# Reading an antibody interface through its mutations

The target is a Mind bomb SH3 repeat domain-containing protein, possibly a single domain of it.

Target sequence: MKRKNCVAGQCVQVKKKEQTNGWFQARYRGQFGIIKYLDDDGDVHVEFGDGSQDWGKPHELKKVQGDAS

Starting antibody Fv, numbered sequentially along each chain: VH: EVQLVESGPALVKPTQTLTLTCSFSGFSLSTGGLIASWIRQPPGKALEWLALILSLGDFQYITYSSSLKTRLTISKDTSKSQVVLTMTNMDPVDTATYYCARSQDGGLGGETVPTLWGRGTLVTVSS VL: QPVLTQPPSASGTPGQRVTISCSGSSSIIRDDDISWYQQVPGTAPKLLIYGDDKRPSGVPDRFSGSKSATSASLAISGLQSEDEADYYCAAEDDRDEIRVVFGGGTKLTVL

A model of the two together, with the target as the first chain:
Amino acid sequence: MKRKNCVAGQCVQVKKKEQTNGWFQARYRGQFGIIKYLDDDGDVHVEFGDGSQDWGKPHELKKVQGDAS
Amino acid sequence: EVQLVESGPALVKPTQTLTLTCSFSGFSLSTGGLIASWIRQPPGKALEWLALILSLGDFQYITYSSSLKTRLTISKDTSKSQVVLTMTNMDPVDTATYYCARSQDGGLGGETVPTLWGRGTLVTVSS
Amino acid sequence: QPVLTQPPSASGTPGQRVTISCSGSSSIIRDDDISWYQQVPGTAPKLLIYGDDKRPSGVPDRFSGSKSATSASLAISGLQSEDEADYYCAAEDDRDEIRVVFGGGTKLTVL
């Protein structure tokens, strides 16, 4: 996912197939979440369906095309 | 423990609109994420995925089988703990067992493929 | 063209090992997780394998999954008469909108 698209409220999916040393914990692979914010270190903070949060790099995420209801 | 039960008419006449409901128990549709699908299976034939609803906080994402998109509508009724499918202009070839299914959401296993299935409901389309 | 292709039938005798293939494009087989379902006639499908090769609790270890770039396989060792069922592979297809795709299914006969 490109950095410019990492905006709050955007739904994303953590990529299932990732290179070693991925920043998102492995338990989140394939999970859907909502971007909370992009921080100054370039980390994308995501809240997942169970309310847990994690962070990682934009290239670990896939944009989900949809709308806030 | 989560359970899914499909309900709707067993018999539909050609051209009518089918409405199917999937009732969830042991799970609140107002909290956490949800990924739910409808799948059908004509007698003696393969499984065919119809529609998916992904609901996550205020975000909602809906997709349909590309060949059936114009005939399908999926929605969530949180107050009734239900997911609803409508299918317009029914035809005898649409005779099938219709399943609702949930994919695991949140925490572990945010996969879109089904992990829990309802028992299915047979819908016969005949004049 | 079906997105995921399975042989329509397979057979084996009790105690043998049988494999069921699931082929498709590398954009799906290689890039997404493959799941397998068992469907005993008259019942709903049951998840047998997820994440290419993982078994849910309660699934015997004689069921195993594997894959290559364009093909996935379900293997059943120590074949038993109750394994007679239909078997489906499935994957997420996200080349356009996010969709679920099933293979055409394989009817396994235990001779």
């Amino acid at each position: 996912m490109k950095r410019k698209n990492c905006v709050a409220g955007q739904c994303v999916q953590v990529k299932k197939k990732e290179q070693t040393n991925g920043w998102f914990q492995a338990r989140y692979r394939g999970q859907f979440g909502i971007i909370k914010y992009l921080d100054d270190d370039g980390d994308v903070h995501v809240e997942f369906g169970d309310g847990s949060q994690d962070w990682g790099k934009p290239h670990e995420l896939k944009k989900v095309q949809g709308d806030a209801s | 423990e989560v359970q899914l039960v499909e309900s709707g008419p067993a018999l539909v006449k050609p051209t009518q609109t089918l409405t199917l409901t999937c009732s969830f128990s042991g799970f609140s549709l107002s909290t956490g994420g949800l990924i739910a699908s409808w799948i059908r299976q004509p007698p003696g034939k393969a499984l065919e995925w119809l529609a998916l609803i992904l609901s996550l906080g205020d975000f909602q994402y809906i997709t349909y089988s590309s060949s059936l998109k114009t005939r399908l509508t999926i929605s969530k009724d949180t107050s009734k703990s239900q997911v609803v499918l409508t299918m317009t202009n029914m035809d005898p070839v649409d005779t099938a067992t219709y399943y609702c299914a949930r994919s695991q959401d949140g925490g572990l296993g945010g996969e879109t493929v089904p992990t829990l299935w309802g028992r299915g409901t047979l819908v016969t389309v005949s004049s | 063209q079906p997105v995921l292709t399975q042989p329509p039938s397979a057979s084996g005798t009790p105690g043998q090992r049988v494999t069921i293939s699931c082929s498709g494009s590398s954009s799906i087989i290689r890039d997404d997780d493959i799941s397998w379902y068992q469907q005993v006639p008259g019942t709903a499908p049951k998840l047998l394998i997820y994440g290419d090769d993982k078994r849910p609790s309660g699934v015997p270890d004689r069921f195993s999954g594997s894959k290559s770039a364009t093909s996935a396989s379900l293997a059943i060792s120590g074949l038993q008469s109750e394994d007679e069922a239909d078997y489906y592979c499935a994957a997420e297809d996200d080349r356009d909108e996010i969709r679920v795709v099933f293979g055409g299914g394989t009817k396994l006969t235990v001779l």

All structures and outcomes here come from computed predictions rather than measurements.

## 1. Heavy-chain G110M + light-chain D94N

Heavy-chain Gly110, in CDR-H3, only grazes target Gly30 and Gln31. Light-chain Asp94, in CDR-L3, forms a salt bridge with target Lys62.

The variant is predicted to perform better than the starting design and becomes the baseline. Met110 hydrogen-bonds to Gln31 through backbone and packs on target Phe32, which heavy-chain Thr112 releases. Asn94 trades the salt bridge for hydrogen bonds and packing with Lys62. Covering an aromatic ring with methionine plausibly helps, but neither mutation is tested alone.

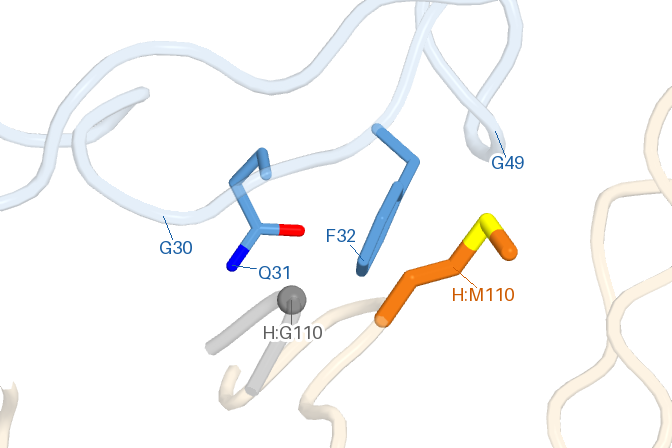
Heavy-chain G110M near target Gly30, Gln31, Phe32 and Gly49, with the old side chain gray, the new one orange and target residues blue. In every panel, a dashed line is a polar contact in that particular model; the text counts only contacts that most of the models share.

## 2. Heavy-chain D58Y

Asp58, in CDR-H2, makes backbone hydrogen bonds with target Ser69.

The predicted interaction is preserved, and the baseline stays unchanged. Tyr58 merely brushes target Asp67, Ala68 and Ser69. The lost bonds apparently contribute little, and the ring finds nothing substantial to pack against.

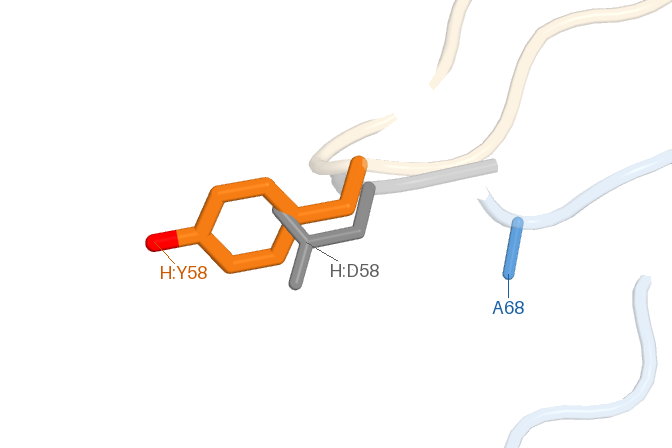
Heavy-chain D58Y beside target Ala68.

## 3. Heavy-chain F59I

Phe59, in CDR-H2, lies against target Cys11, Ile34, Val64, Gly66 and Asp67.

The mutation reduces predicted binding and is dropped. Ile59 retains only Ile34, probably because a short, branched side chain cannot span the surface that the ring covers. Farther away, target Lys17 loses both a salt bridge with light-chain Asp31 and an unfavorable neighbor, light-chain Arg30.

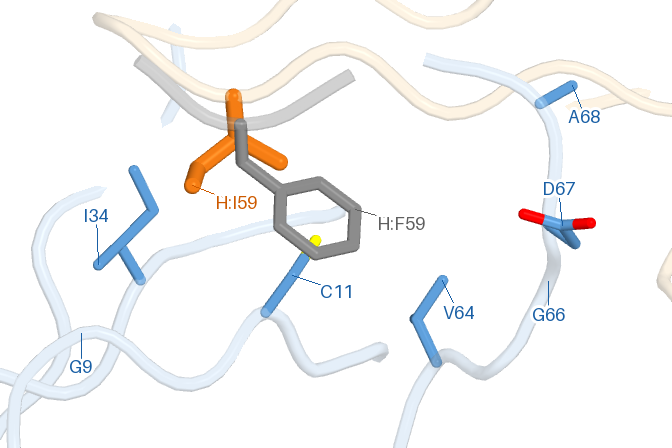
Heavy-chain F59I with target Cys11, Ile34, Val64, Gly66 and Asp67 among the surrounding residues.

## 4. Heavy-chain L56D

Leu56, also in CDR-H2, packs along the target strand at Phe32, Gly33 and Ile34.

Against the target, this variant is predicted to perform far worse than the baseline and is discarded. It has no reliable modelled pose, so its contacts cannot be read. A likely explanation is that burying a carboxylate against nonpolar residues strips away its water without supplying a partner.

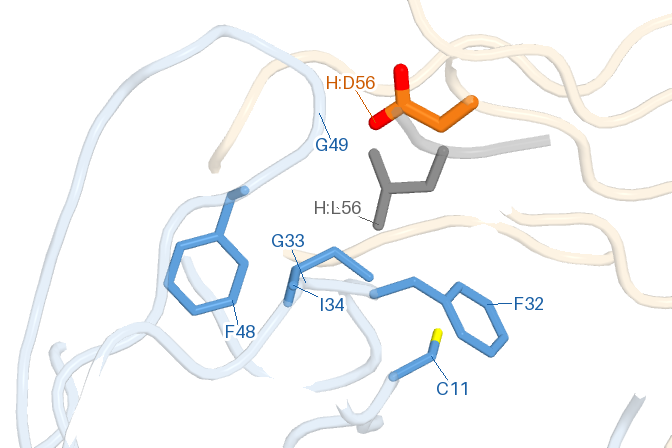
Heavy-chain L56D, laid onto the earlier design's pose, near target Phe32, Gly33 and Ile34.

## 5. Heavy-chain L108I + light-chain D32E

Heavy-chain Leu108, in CDR-H3, makes slight contact with target Gln31. Light-chain Asp32, in CDR-L1, packs against target Lys16 and forms a salt bridge with it.

The modelled interaction is strengthened, and both mutations enter the baseline. Ile108 has no consistent contact in this prediction, while Glu32 keeps the salt bridge. Glutamate's extra reach may suit the lysine, but the contacts show no clear gain, and the credit cannot be divided.

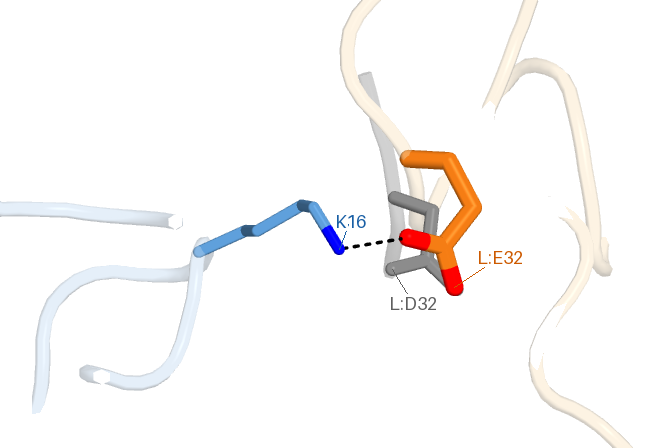
Light-chain D32E beside target Lys16.

## 6. Heavy-chain Y61I

Tyr61, in CDR-H2, rests on target Val64, Gln65 and Gly66.

This mutation improves predicted binding and is carried forward. Ile61 keeps Val64 and Gly66 and reaches target Cys11 and Ala68. Its heavy-chain neighbors adjust: Phe59 exchanges Val64 for Ala68, Gln60 hydrogen-bonds to target Ser69, and Ile62 pairs backbone to backbone with target Asp67. The smaller side chain seems to let the target's C-terminal strand settle alongside the binder.

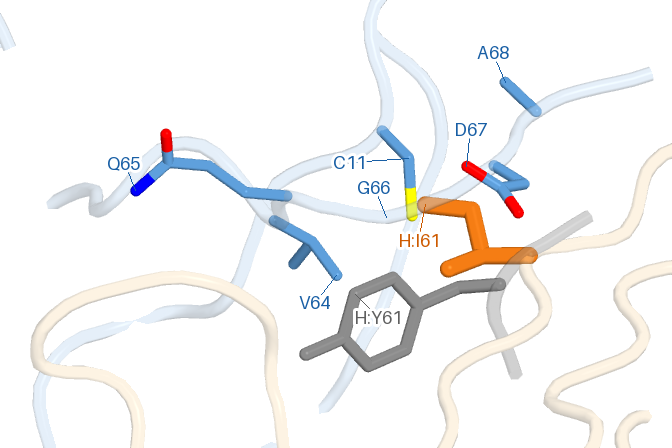
Heavy-chain Y61I with target Cys11 and the stretch from Val64 to Ala68.

## 7. Heavy-chain T112F

Thr112, in CDR-H3, sits just within reach of target Gln13 and Phe32.

The variant is predicted to perform much worse than the baseline and is set aside. Phe112 does pack on target Phe32 and Val64, and heavy-chain Glu111 gains a salt bridge with target Lys16. However, heavy-chain Ile61 loses Val64, light-chain Glu32 loses its bridge to Lys16, and heavy-chain Met110 shifts its hydrogen bonding from target Gln31 to Gln13 and Gly30. The ring probably crowds an occupied site, so its new contacts come at the expense of established ones.

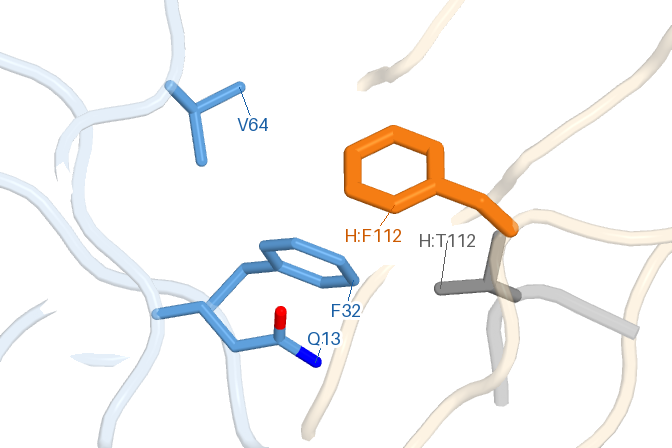
Heavy-chain T112F near target Gln13, Phe32 and Val64.

## 8. Heavy-chain I61Y + G109P

Ile61 packs on target Cys11, Val64, Gly66 and Ala68, while Gly109, in CDR-H3, skims target Gln31.

The predicted interaction is greatly weakened, so neither mutation is kept. Tyr61 returns to target Val64 and Gln65, and heavy-chain Gln60 and Ile62 lose their backbone pairing with target Ser69 and Asp67. This largely undoes variant 6, consistent with a preference for isoleucine. Pro109 still only skims Gln31, though its rigidity may add a cost of its own.

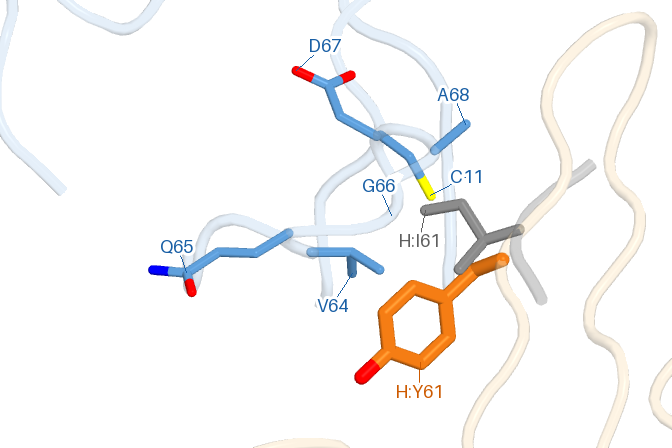
Heavy-chain I61Y with target Cys11 and residues Val64 through Ala68.

## 9. Heavy-chain I35T

Ile35, in CDR-H1, packs against target Phe32.

The mutation sharply reduces predicted binding and is rejected. Thr35 makes no lasting target contact. In addition, heavy-chain Ile61 loses target Cys11 and Ala68, and heavy-chain Gln60 loses its backbone pairing with target Ser69. Threonine is branched like isoleucine but shorter and more polar, and it probably leaves a gap beside Phe32 that loosens the wider fit.

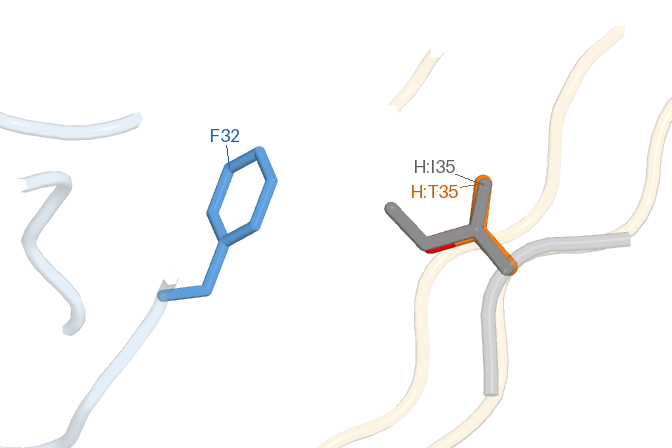
Heavy-chain I35T beside target Phe32.

## 10. Heavy-chain I108K

In the baseline as now modelled, Ile108 leans on target Asp50.

The variant is predicted to perform on par with the baseline, which is retained. Lys108 forms no salt bridge with Asp50 and only brushes target Gln31. The position is probably exposed enough to accept a charge without benefiting from it.

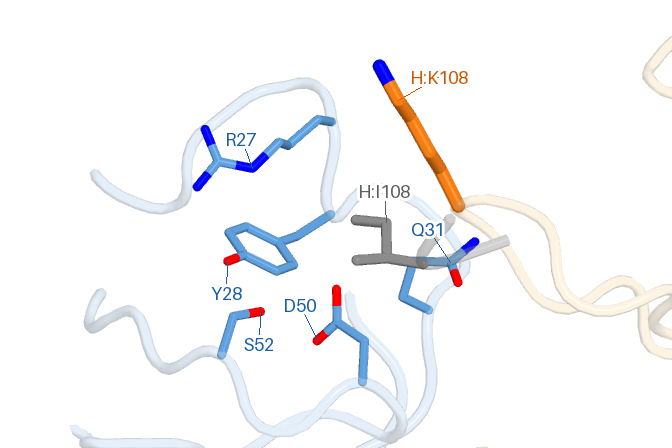
Heavy-chain I108K near target Arg27, Tyr28, Gln31, Asp50 and Ser52.

## 11. Light-chain D31Y + D96V

Asp31, in CDR-L1, lies at the fringe of target Lys16 and Lys17. Asp96, in CDR-L3, makes a backbone hydrogen bond to target Gln65.

The computed interaction is weakened, and the pair is not adopted. Tyr31 remains peripheral and Val96 loses the hydrogen bond. Heavy-chain Gln60 also releases target Ser69, while gains elsewhere, including a salt bridge from light-chain Asp33 to Lys17, do not compensate. Less negative charge near the lysines or a disturbed grip on the target's tail could each be responsible.

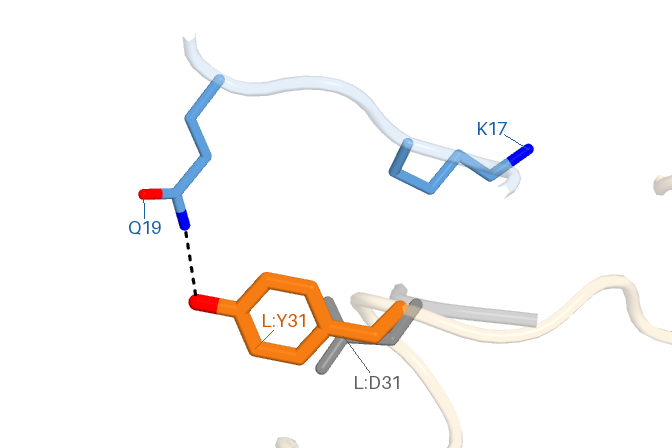
Light-chain D31Y near target Lys17 and Gln19.

## 12. Light-chain D33T

Asp33, in CDR-L1, packs against target Lys16.

The mutation lowers predicted binding, so Asp33 stays. Thr33 packs on the same lysine, and the contacts alone do not explain the decline. A reasonable inference is that negative charge near target Lys16 and Lys17 helps even without a steady salt bridge.

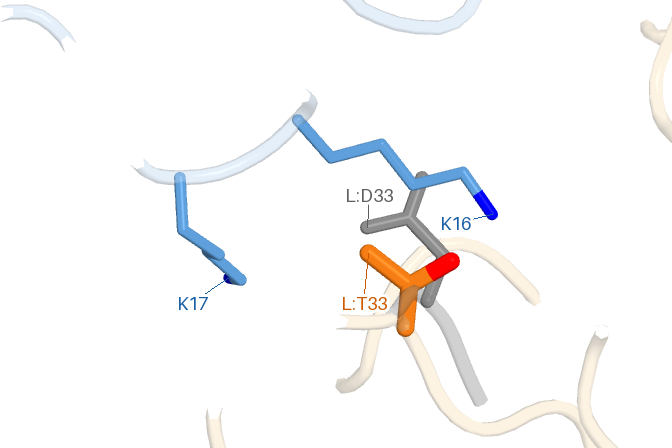
Light-chain D33T beside target Lys16 and Lys17.

## 13. Heavy-chain I35Y

This variant returns to Ile35, which packs on target Phe32.

It is predicted to perform far worse than the baseline and is discarded. Tyr35 still contacts Phe32, and heavy-chain Thr112 joins it, but heavy-chain Met110 loses that ring and light-chain Asp96 loses its bond to target Gln65. Together with I35T, this suggests a snug site: threonine is too small or polar, and tyrosine too bulky.

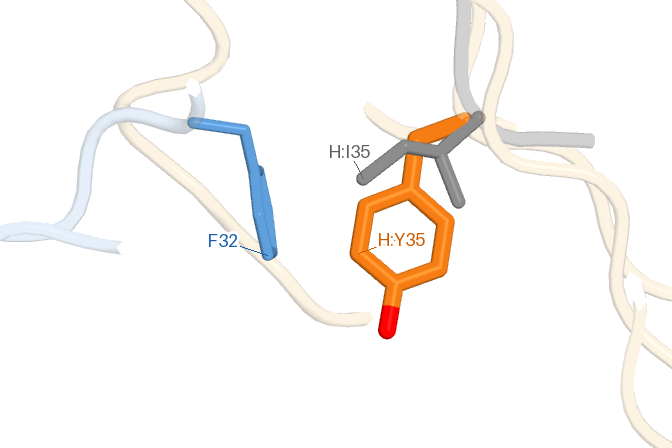
Heavy-chain I35Y beside target Phe32.

## 14. Heavy-chain L54S + light-chain D33V

Heavy-chain Leu54, in CDR-H2, packs on target Phe32, and light-chain Asp33 on target Lys16.

The predicted interaction is much weaker, and the baseline stands. Ser54 scarcely reaches Phe32, while Val33 still packs on Lys16. The pose shifts: heavy-chain Asp58 replaces Gln60 at target Ser69, and heavy-chain Leu56 replaces Ile61 at target Cys11. Both the lost nonpolar packing and the lost charge may contribute, since neither mutation is tested separately.

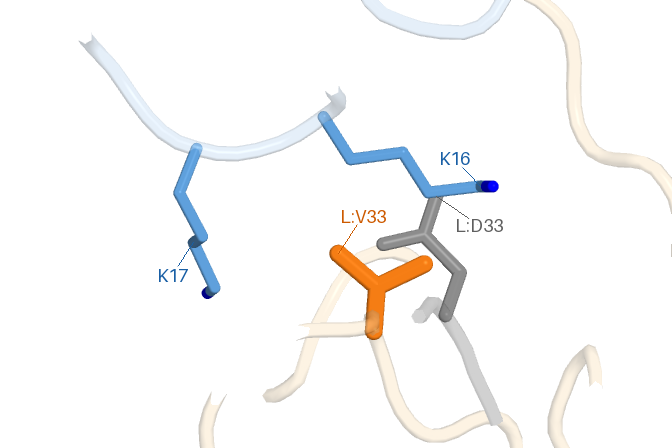
Light-chain D33V beside target Lys16 and Lys17.

## 15. Heavy-chain I108L + light-chain D33E

Heavy-chain Ile108 contacts target Asp50, and light-chain Asp33 contacts target Lys16.

These mutations do essentially nothing to predicted binding and are not carried forward. Leu108 packs on target Arg27 and makes a backbone hydrogen bond to target Gln31, while Glu33 stays against Lys16. Although the effects could offset each other, the result fits a tolerant heavy-chain position 108 and a light-chain position 33 that accepts either acid.

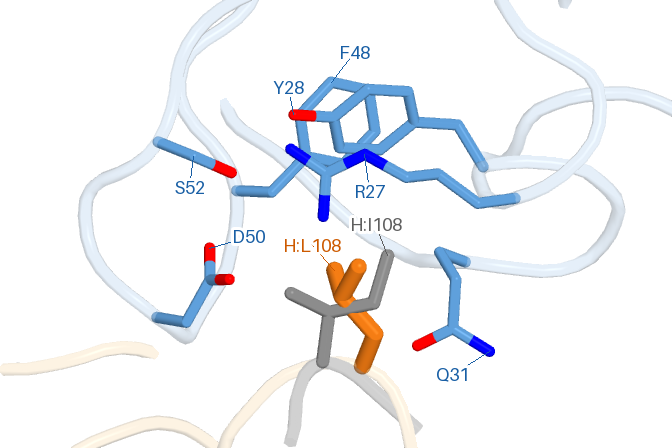
Heavy-chain I108L near target Arg27, Gln31 and Asp50.

## What the predictions favor

The best design is variant 6, carrying heavy-chain Y61I + L108I + G110M and light-chain D32E + D94N. It is predicted to bind far better than the starting design, and its interface is modelled with confidence.

Final sequence: VH: EVQLVESGPALVKPTQTLTLTCSFSGFSLSTGGLIASWIRQPPGKALEWLALILSLGDFQIITYSSSLKTRLTISKDTSKSQVVLTMTNMDPVDTATYYCARSQDGGIGMETVPTLWGRGTLVTVSS VL: QPVLTQPPSASGTPGQRVTISCSGSSSIIRDEDISWYQQVPGTAPKLLIYGDDKRPSGVPDRFSGSKSATSASLAISGLQSEDEADYYCAAEDNRDEIRVVFGGGTKLTVL

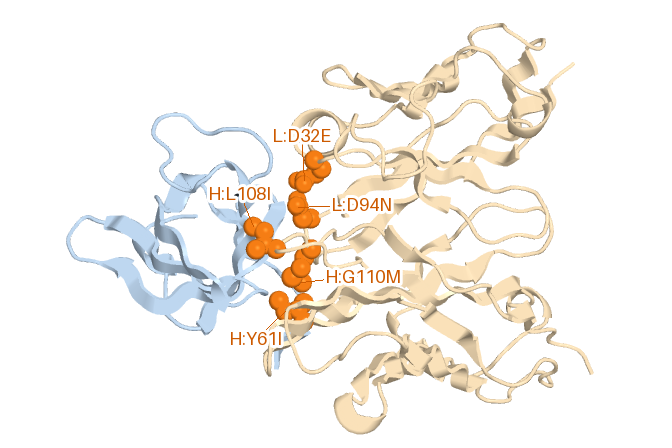
The final complex, with the target pale blue, the binder pale orange and side chains that differ from the start as orange spheres.

The predictions favor a closely fitted nonpolar surround for target Phe32, supplied by heavy-chain Ile35, Leu54, Leu56 and Met110 and light-chain Ile98. Beside it, the surface around target Cys11, Ile34, Val64 and Ala68 prefers an aromatic ring at heavy-chain 59 and a compact aliphatic side chain at 61. That arrangement lets heavy-chain Gln60 and Ile62 pair through their backbones with target Ser69 and Asp67.

The target's lysines favor acidic partners: light-chain Glu32 and Glu92 bridge to Lys16, and an acid appears preferable at light-chain 33. Heavy-chain 58 and 108 tolerate the substitutions tried.

The changes to avoid, on these predictions, are small polar or charged residues around target Phe32, bulky rings at heavy-chain 35, 61 or 112, loss of the ring at heavy-chain 59, and removal of negative charge facing target Lys16 and Lys17.